# Designing an antibody against a BON domain-containing protein

Our target is a bacterial BON domain-containing protein: MQDRGERPEPGSASPGPLFEIRVRGHLGEKWSDWLGDLQVELLDSGEMVLTGRLADQAALMGLLNRLSRLNLTLLSVRQVSP

Our starting antibody Fv, numbered sequentially along each chain, is: VH: QVQLQQSGADLVRPGASVKLSCTASGFSITYQNIHWVKQRPEQGLEWIGRIFPGDGSTKYAPKFQDKATLTADTSSNTAYLQLSSLTSEDTAVYYCGRVLYQASWGQGTTLTVSS VL: DIVMTQSQKLMSTSVGDRVSITCKASQILTGLVAWYQQKPGQSPKPLIYLVTRRHTGVPDRFTGSGSGTDFTLTINNVQSDDLADYFCLQSLQTPFTFGAGTKLELK

Predicted structure:
Amino acid sequence: MQDRGERPEPGSASPGPLFEIRVRGHLGEKWSDWLGDLQVELLDSGEMVLTGRLADQAALMGLLNRLSRLNLTLLSVRQVSP
Amino acid sequence: QVQLQQSGADLVRPGASVKLSCTASGFSITYQNIHWVKQRPEQGLEWIGRIFPGDGSTKYAPKFQDKATLTADTSSNTAYLQLSSLTSEDTAVYYCGRVLYQASWGQGTTLTVSS
Amino acid sequence: DIVMTQSQKLMSTSVGDRVSITCKASQILTGLVAWYQQKPGQSPKPLIYLVTRRHTGVPDRFTGSGSGTDFTLTINNVQSDDLADYFCLQSLQTPFTFGAGTKLELK
Repeated sequence: MQDRGERPEPGSASPGPLFEIRVRGHLGEKWSDWLGDLQVELLDSGEMVLTGRLADQAALMGLLNRLSRLNLTLLSVRQVSP
Repeated sequence: QVQLQQSGADLVRPGASVKLSCTASGFSITYQNIHWVKQRPEQGLEWIGRIFPGDGSTKYAPKFQDKATLTADTSSNTAYLQLSSLTSEDTAVYYCGRVLYQASWGQGTTLTVSS
Repeated sequence: DIVMTQSQKLMSTSVGDRVSITCKASQILTGLVAWYQQKPGQSPKPLIYLVTRRHTGVPDRFTGSGSGTDFTLTINNVQSDDLADYFCLQSLQTPFTFGAGTKLELK
């Protein structure tokens, strides 16, 4: 994406993208070591939603590759718009 | 029916410790964060911290780092908040809950610290 | 810490009115803003998550909006059942922080 020249406001957090990632399956008990600060929720539907800020595209792809290796079915990846 | 049932009101003396419980029904606490919140009339709602019961990981607000300890027992589907070295500032209603897609909160536990 | 400011502490309204409750963040938020309703003696009830999404069972007269630092909960066609305290919450970064609340009451 092209940079539009915007600057972060003084004192504000870096505007990293927020992602919502939905999978089917479950993560097991040893996920916190690699999930970082993502919020994880098992919905009543049986879907798991991972929500949080990821630093860049490489971080997103790294997470998606981990989920794939665990045989979790990726349902969607969405960047949440402000 | 989803429910978070919290332990009953408690009256304790300064300097003691207390452990508040939060038992879920209708869902498993194992795979999501369980949050704890303190409410006082003058101070509003304050986030204490959260636990991910699946692996026991926790995060705390800095002001509660030396006051609160969060634990969970996945076999009983129960999360716990332990408060230590109680003072009158700890008199409050304490809630447990989920805060995002399927947000739901327990009924609250009133803690009174009095000599 | 991110400060969530609700400058309106008390709002008086009438049944059928449209009211807007505002919440201003001390820094830019990327969509992890929620709204809660609380009645006396009850626990907070979730209304809105991710700025605009209604929780199950929340009437569509409740709408959330905003971006950046400015967020709004709008109640269209206020009903007597809507008289309560309303709080915003940011869950972008720890510690999670709440607004001080806005009390909505009937004239």

Every structure and every effect on binding here is computed rather than measured.

## 1. H:Y31K and H:Q102R

The short version for H:Y31K with H:Q102R: likely far worse binding. H: and L: mark the antibody's heavy and light chains, and target residues go unprefixed.

In the starting design, our first baseline, H:Y31 in CDR-H1 rests against L42. H:Q102 in CDR-H3 touches L43 and hydrogen-bonds to E41 and the backbone of L42 and D44. Positive charges might look attractive near those acids, yet the candidate has no reliable predicted pose. We can't separate the two changes, and we keep neither.

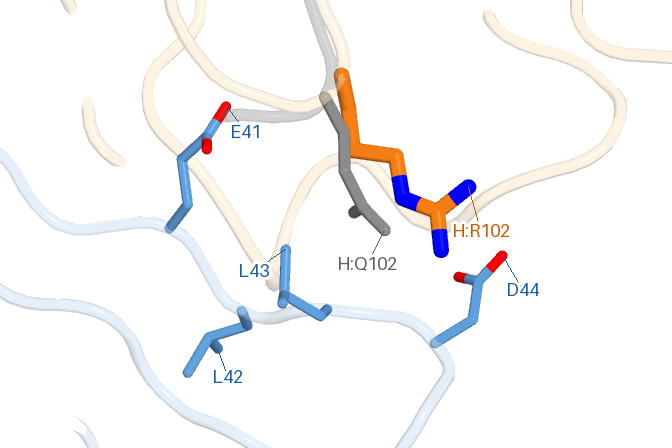
H:Q102R beside E41, L42, L43 and D44, with the old side chain gray, the new one orange and target residues blue. The close-ups each come from a single predicted structure, whose polar contacts are dashed; the text counts only contacts that most of the models share.

## 2. L:L92D and L:T94R

If we make L:L92D and L:T94R, the antibody is predicted to bind better. Look at the charges facing CDR-L3. L:L92 merely leans on the target's R53, whereas aspartate forms a salt bridge with it. L:T94 has no steady partner, whereas arginine pairs with D37, which loses its bridge to H:K59. Charge matching plausibly explains the gain, though we can't credit either change alone. Both enter the baseline.

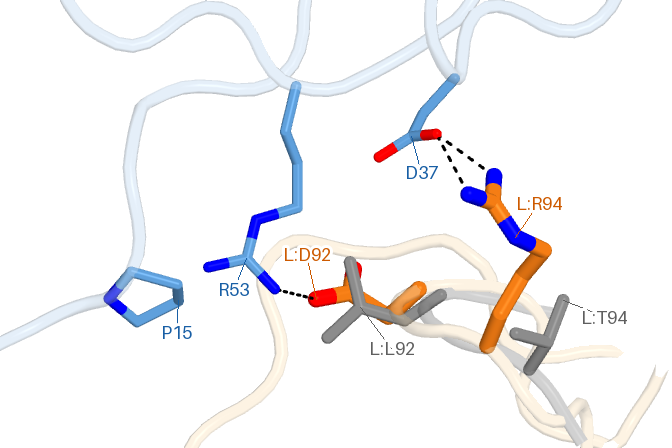
L:L92D and L:T94R with the target's P15, D37 and R53.

## 3. L:G31Y

Once L:G31Y is made, we expect a grip about as tight as the baseline's. This CDR-L1 glycine only grazes L18. Tyrosine reaches V80, S81 and P82, and neighboring L:T30 settles against L18. So more contact need not improve the prediction, and the glycine stays.

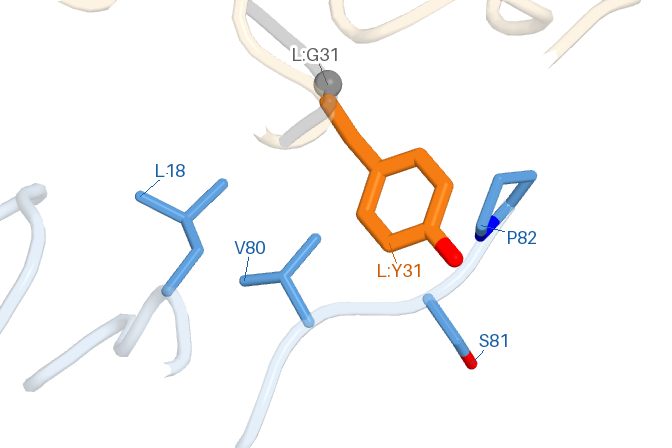
L:G31Y with the target's L18, V80, S81 and P82.

## 4. H:N33Y and L:L50T

The short version for H:N33Y with L:L50T: predicted binding is much worse. In the baseline, H:N33 shares a backbone-to-backbone hydrogen bond with V40, while L:L50 in CDR-L2 brushes L18 and E20. Perhaps tyrosine is too bulky where the backbones come so close, but with paired changes and no trustworthy pose, that is a guess. We drop both.

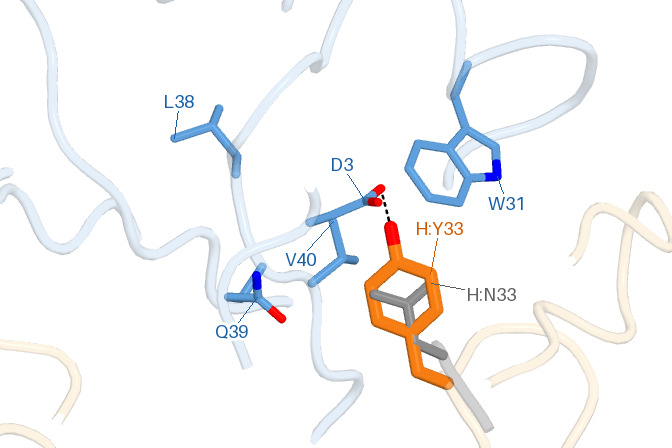
H:N33Y with the target's W31, L38, Q39 and V40.

## 5. L:F96L

If we make L:F96L, the antibody is predicted to bind equally well. The phenylalanine, in CDR-L3, only just reaches Q39, and the smaller leucine has no lasting contact. That light touch apparently contributes little. The baseline stands.

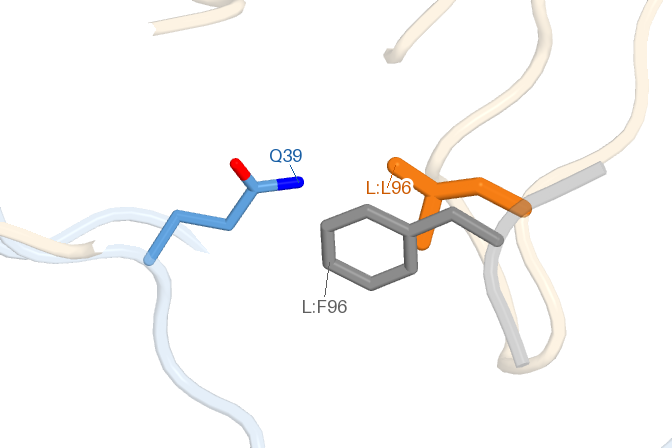
L:F96L with the target's Q39.

## 6. H:N33M

Once H:N33M is made, the modelled grip is tighter than the baseline's. In place of the backbone bond to V40, we get a methionine lying against Q39 and V40. The rest of CDR-H1 adjusts too: H:Y31 and H:Q32 gain hydrogen bonds to the backbone of L42, while H:Q32 stops leaning on E41. A flexible, nonpolar side chain may seat this loop better along the target's strand. We carry it forward.

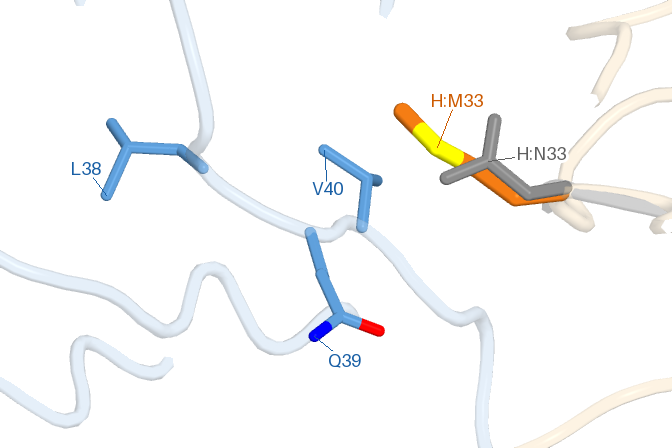
H:N33M with the target's L38, Q39 and V40.

## 7. L:R53Q and L:S91G

For L:R53Q with L:S91G, the short version is weaker predicted binding. L:R53 in CDR-L2 forms a salt bridge with E20 but sits near the positive R22 and R78. Glutamine removes the repulsion and the bridge together. In CDR-L3, glycine gives up the hydrogen bonding between L:S91 and Q39, and farther off, H:Q102 loses bonds to E41 and L42. Either change could be responsible, and neither is kept.

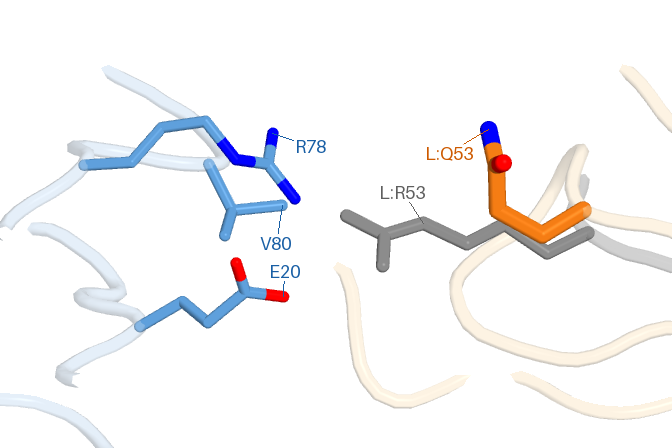
L:R53Q with the target's E20, R78 and V80.

## 8. H:Y31P

If H:Y31P is made, we expect the antibody to bind about as well. The tyrosine now nestles against L27, L42 and M48, and its backbone bonds to that of L42. Proline, which has no amide hydrogen to donate, lacks that bond and touches H26 and L42. The contacts don't explain why this is tolerated. We stay with tyrosine.

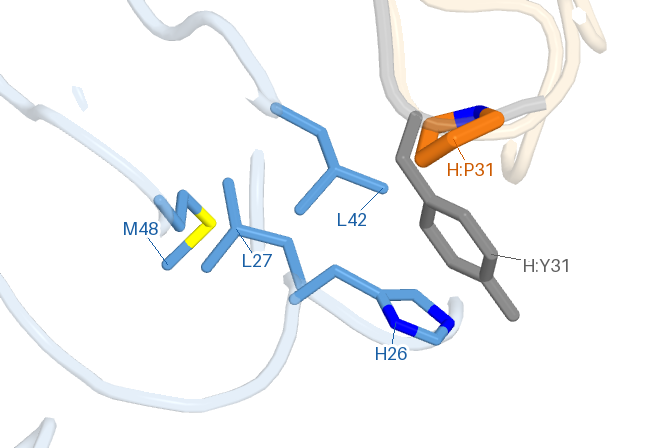
H:Y31P with the target's H26, L27, L42 and M48.

## 9. H:Q102I and L:L32F

Once H:Q102I and L:L32F are made, the predicted grip is far looser than the baseline's. H:Q102 hydrogen-bonds with E41, L42 and D44, and isoleucine's side chain can make no such bonds. L:L32 in CDR-L1 meets L18, where phenylalanine would need more room. No dependable pose emerges, so lost bonding and crowding both remain possibilities. We discard the pair.

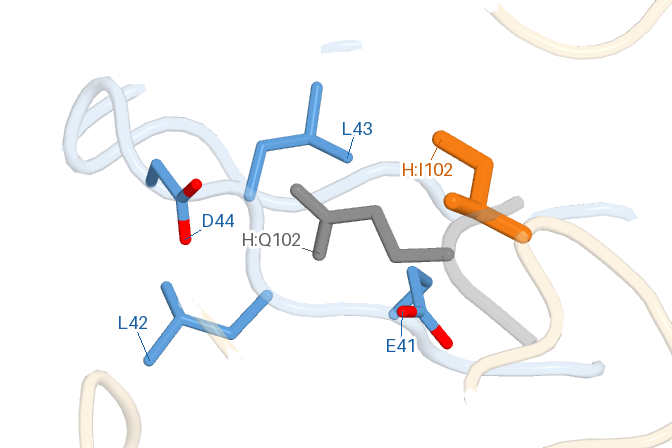
H:Q102I with the target's E41, L42, L43 and D44.

## 10. H:Y101K

The short version for H:Y101K: expect worse binding. This CDR-H3 tyrosine hydrogen-bonds to E20 and T51 while lying across E20, E41, L43 and V49. Lysine keeps only the bond from its backbone to E41, and H:Y31 and H:Q102 lose hydrogen bonds as well. Even beside glutamates, a positive charge seems a poor substitute for a ring with a hydroxyl. The baseline is unchanged.

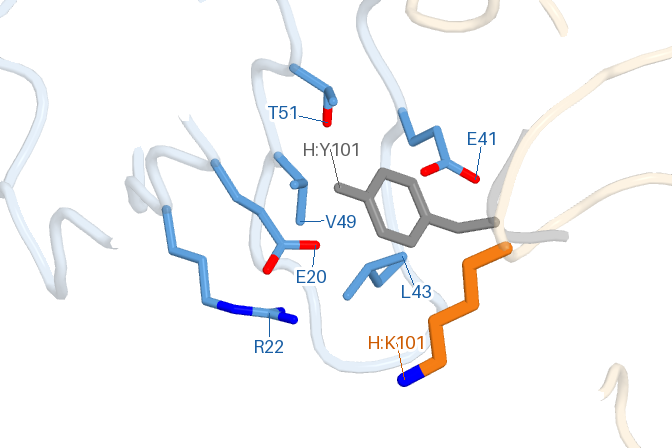
H:Y101K with the target's E20, E41, L43, V49 and T51.

## 11. L:L32M

If we make L:L32M, computed binding stays about the same. Methionine keeps leucine's contact with L18 and extends to Q39 and T51. Meanwhile, L:S91 loses its backbone bond to Q39, and L:D92 its salt bridge with the target's R53. Gains and losses may simply cancel, and we keep leucine.

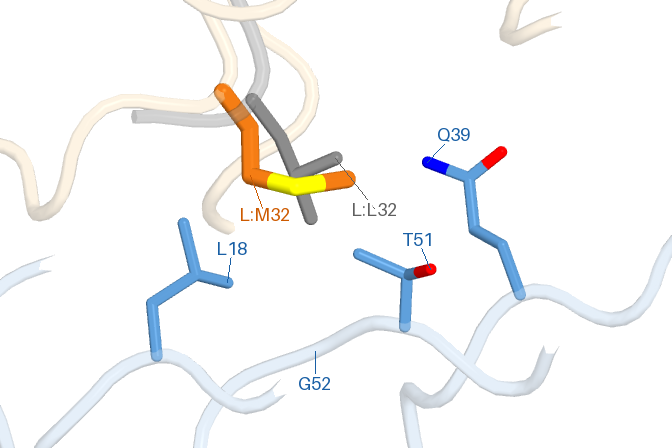
L:L32M with the target's L18, Q39, T51 and G52.

## 12. L:Q93D

Once L:Q93D is made, the antibody is predicted to hold on about as tightly as the baseline. In CDR-L3, glutamine's contact with the target's R53 becomes a salt bridge, and the backbone of L:D92 gains a bond to the same arginine. Since L:D92 already pairs with that charge, another acid may add little. We leave it out.

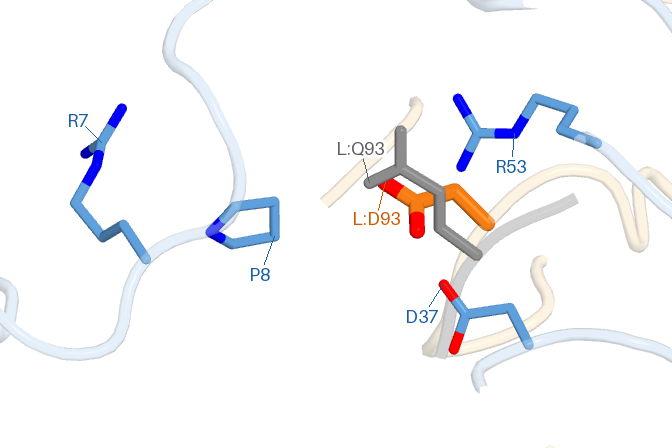
L:Q93D with the target's R7, P8, D37 and R53.

## 13. H:S57V

The short version for H:S57V: predicted binding is worse. The serine, in CDR-H2, skims S32 and D33, while valine presses against K30 and D33. Elsewhere, H:M33 and H:R50 gain hydrogen bonds to the target's backbone, and L:S91 loses its backbone bond to Q39. The contacts give no clear explanation, though a greasy group may shield those charged residues from water at a cost. Serine stays.

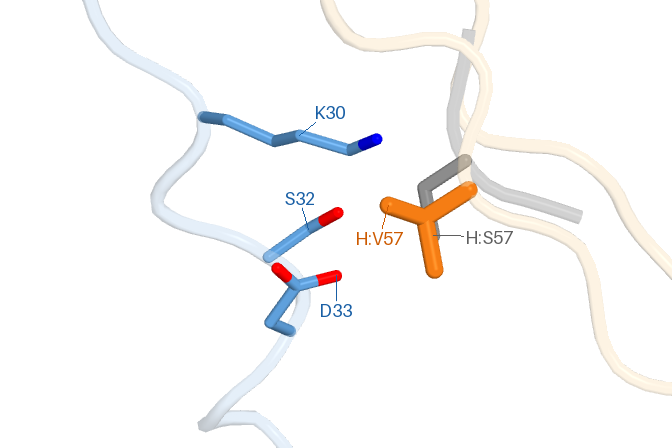
H:S57V with the target's K30, S32 and D33.

## 14. H:Y101N

If H:Y101N is made, the antibody is expected to bind worse. Asparagine retains the backbone bond to E41 and contact with L43, but it loses E20, V49 and T51. Hydrogen bonds from H:Y31 and H:Q102 suffer again. Taken with lysine, this suggests that polarity cannot replace tyrosine's shape and broad surface. We keep tyrosine.

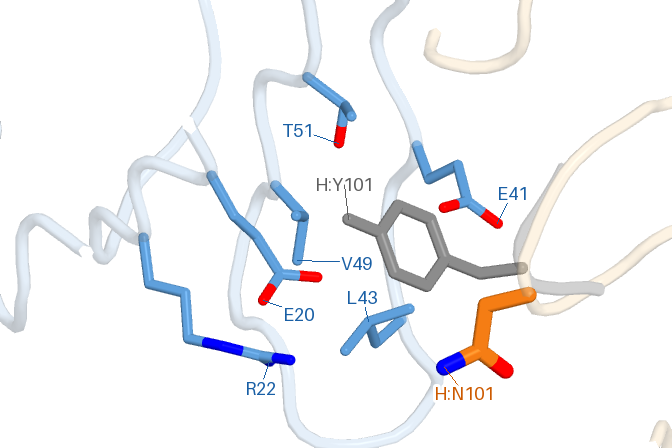
H:Y101N with the target's E20, E41, L43, V49 and T51.

## 15. H:G54V

Once H:G54V is made, we predict a tighter grip than the baseline's. This CDR-H2 glycine has no stable contact, whereas valine fits against E29 and W31. Compare that with valine replacing H:S57, which meets only charged residues. Here it has a tryptophan to cover, and burying that nonpolar surface probably helps. The change joins the baseline.

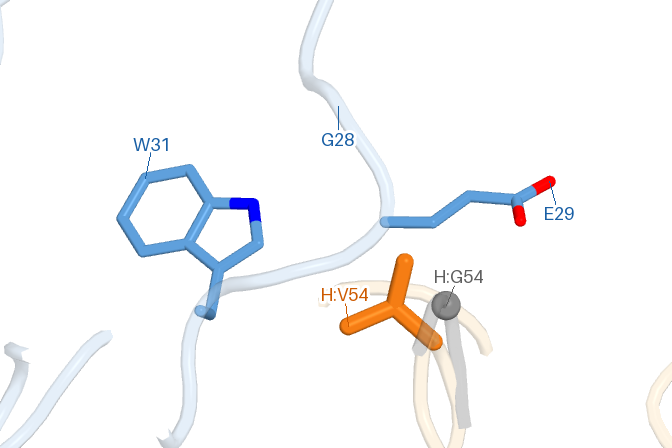
H:G54V with the target's G28, E29 and W31.

## 16. H:Y101P and L:R94T

The short version for H:Y101P with L:R94T: far weaker predicted binding. Proline removes the ring spanning E20, L43 and V49, along with the backbone hydrogen available to E41. Restoring threonine removes the charge that pairs with D37. Both losses could matter, but there is no convincing pose to inspect. We take neither change.

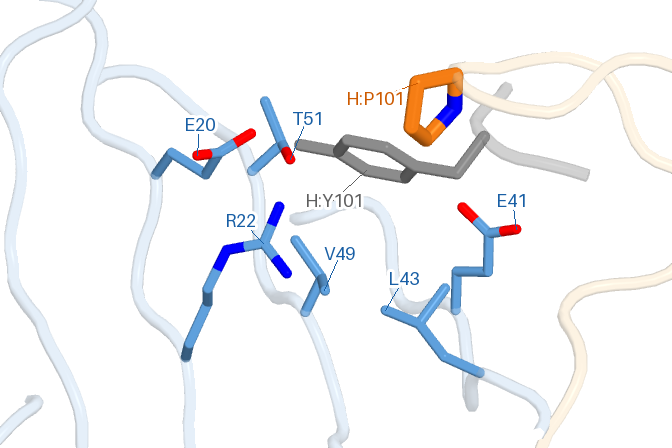
H:Y101P with the target's E20, E41, L43, V49 and T51.

## What this target wants

Our best design is candidate 15, which carries H:N33M, H:G54V, L:L92D and L:T94R. It is predicted to bind far better than the start, with a confidently modelled interface.

Here is its sequence: VH: QVQLQQSGADLVRPGASVKLSCTASGFSITYQMIHWVKQRPEQGLEWIGRIFPVDGSTKYAPKFQDKATLTADTSSNTAYLQLSSLTSEDTAVYYCGRVLYQASWGQGTTLTVSS VL: DIVMTQSQKLMSTSVGDRVSITCKASQILTGLVAWYQQKPGQSPKPLIYLVTRRHTGVPDRFTGSGSGTDFTLTINNVQSDDLADYFCLQSDQRPFTFGAGTKLELK

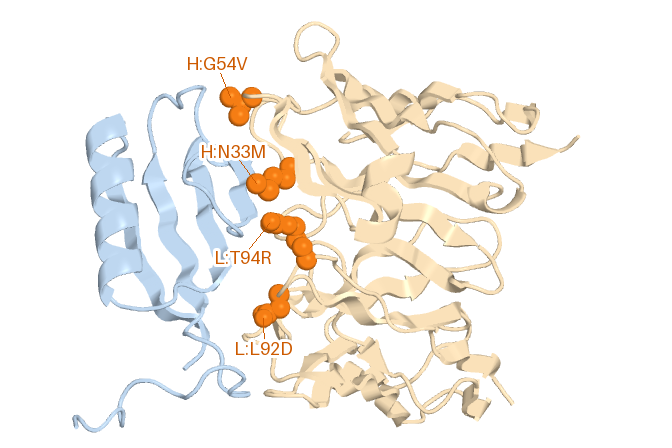
The whole final complex, with the target pale blue, the antibody pale orange and side chains that differ from the start as orange spheres.

So what do the predictions favor? At the center, they favor a close fit along the target's strand from Q39 to L43. That means tyrosine at H:101 for its ring and hydroxyl, and flexible, nonpolar methionine at H:33. Glutamine at H:102 supplies hydrogen bonds there, although we only see it replaced alongside other changes.

Around that center, they favor nonpolar cover for W31, from H:V54 beside H:F52, and complementary charges in CDR-L3. An acid at L:92 and arginine at L:94 help as a pair, though of their salt bridges only the one to D37 shows in the final model. Keeping L:R53 against E20 and L:S91 against Q39 also fares better than replacing both.

The predictions argue against giving up the H:Y101 ring or putting valine among the charges facing H:57. And they give little reward for extra contact at L:31, L:32 or L:93: what a side chain touches seems to matter more than how much it touches.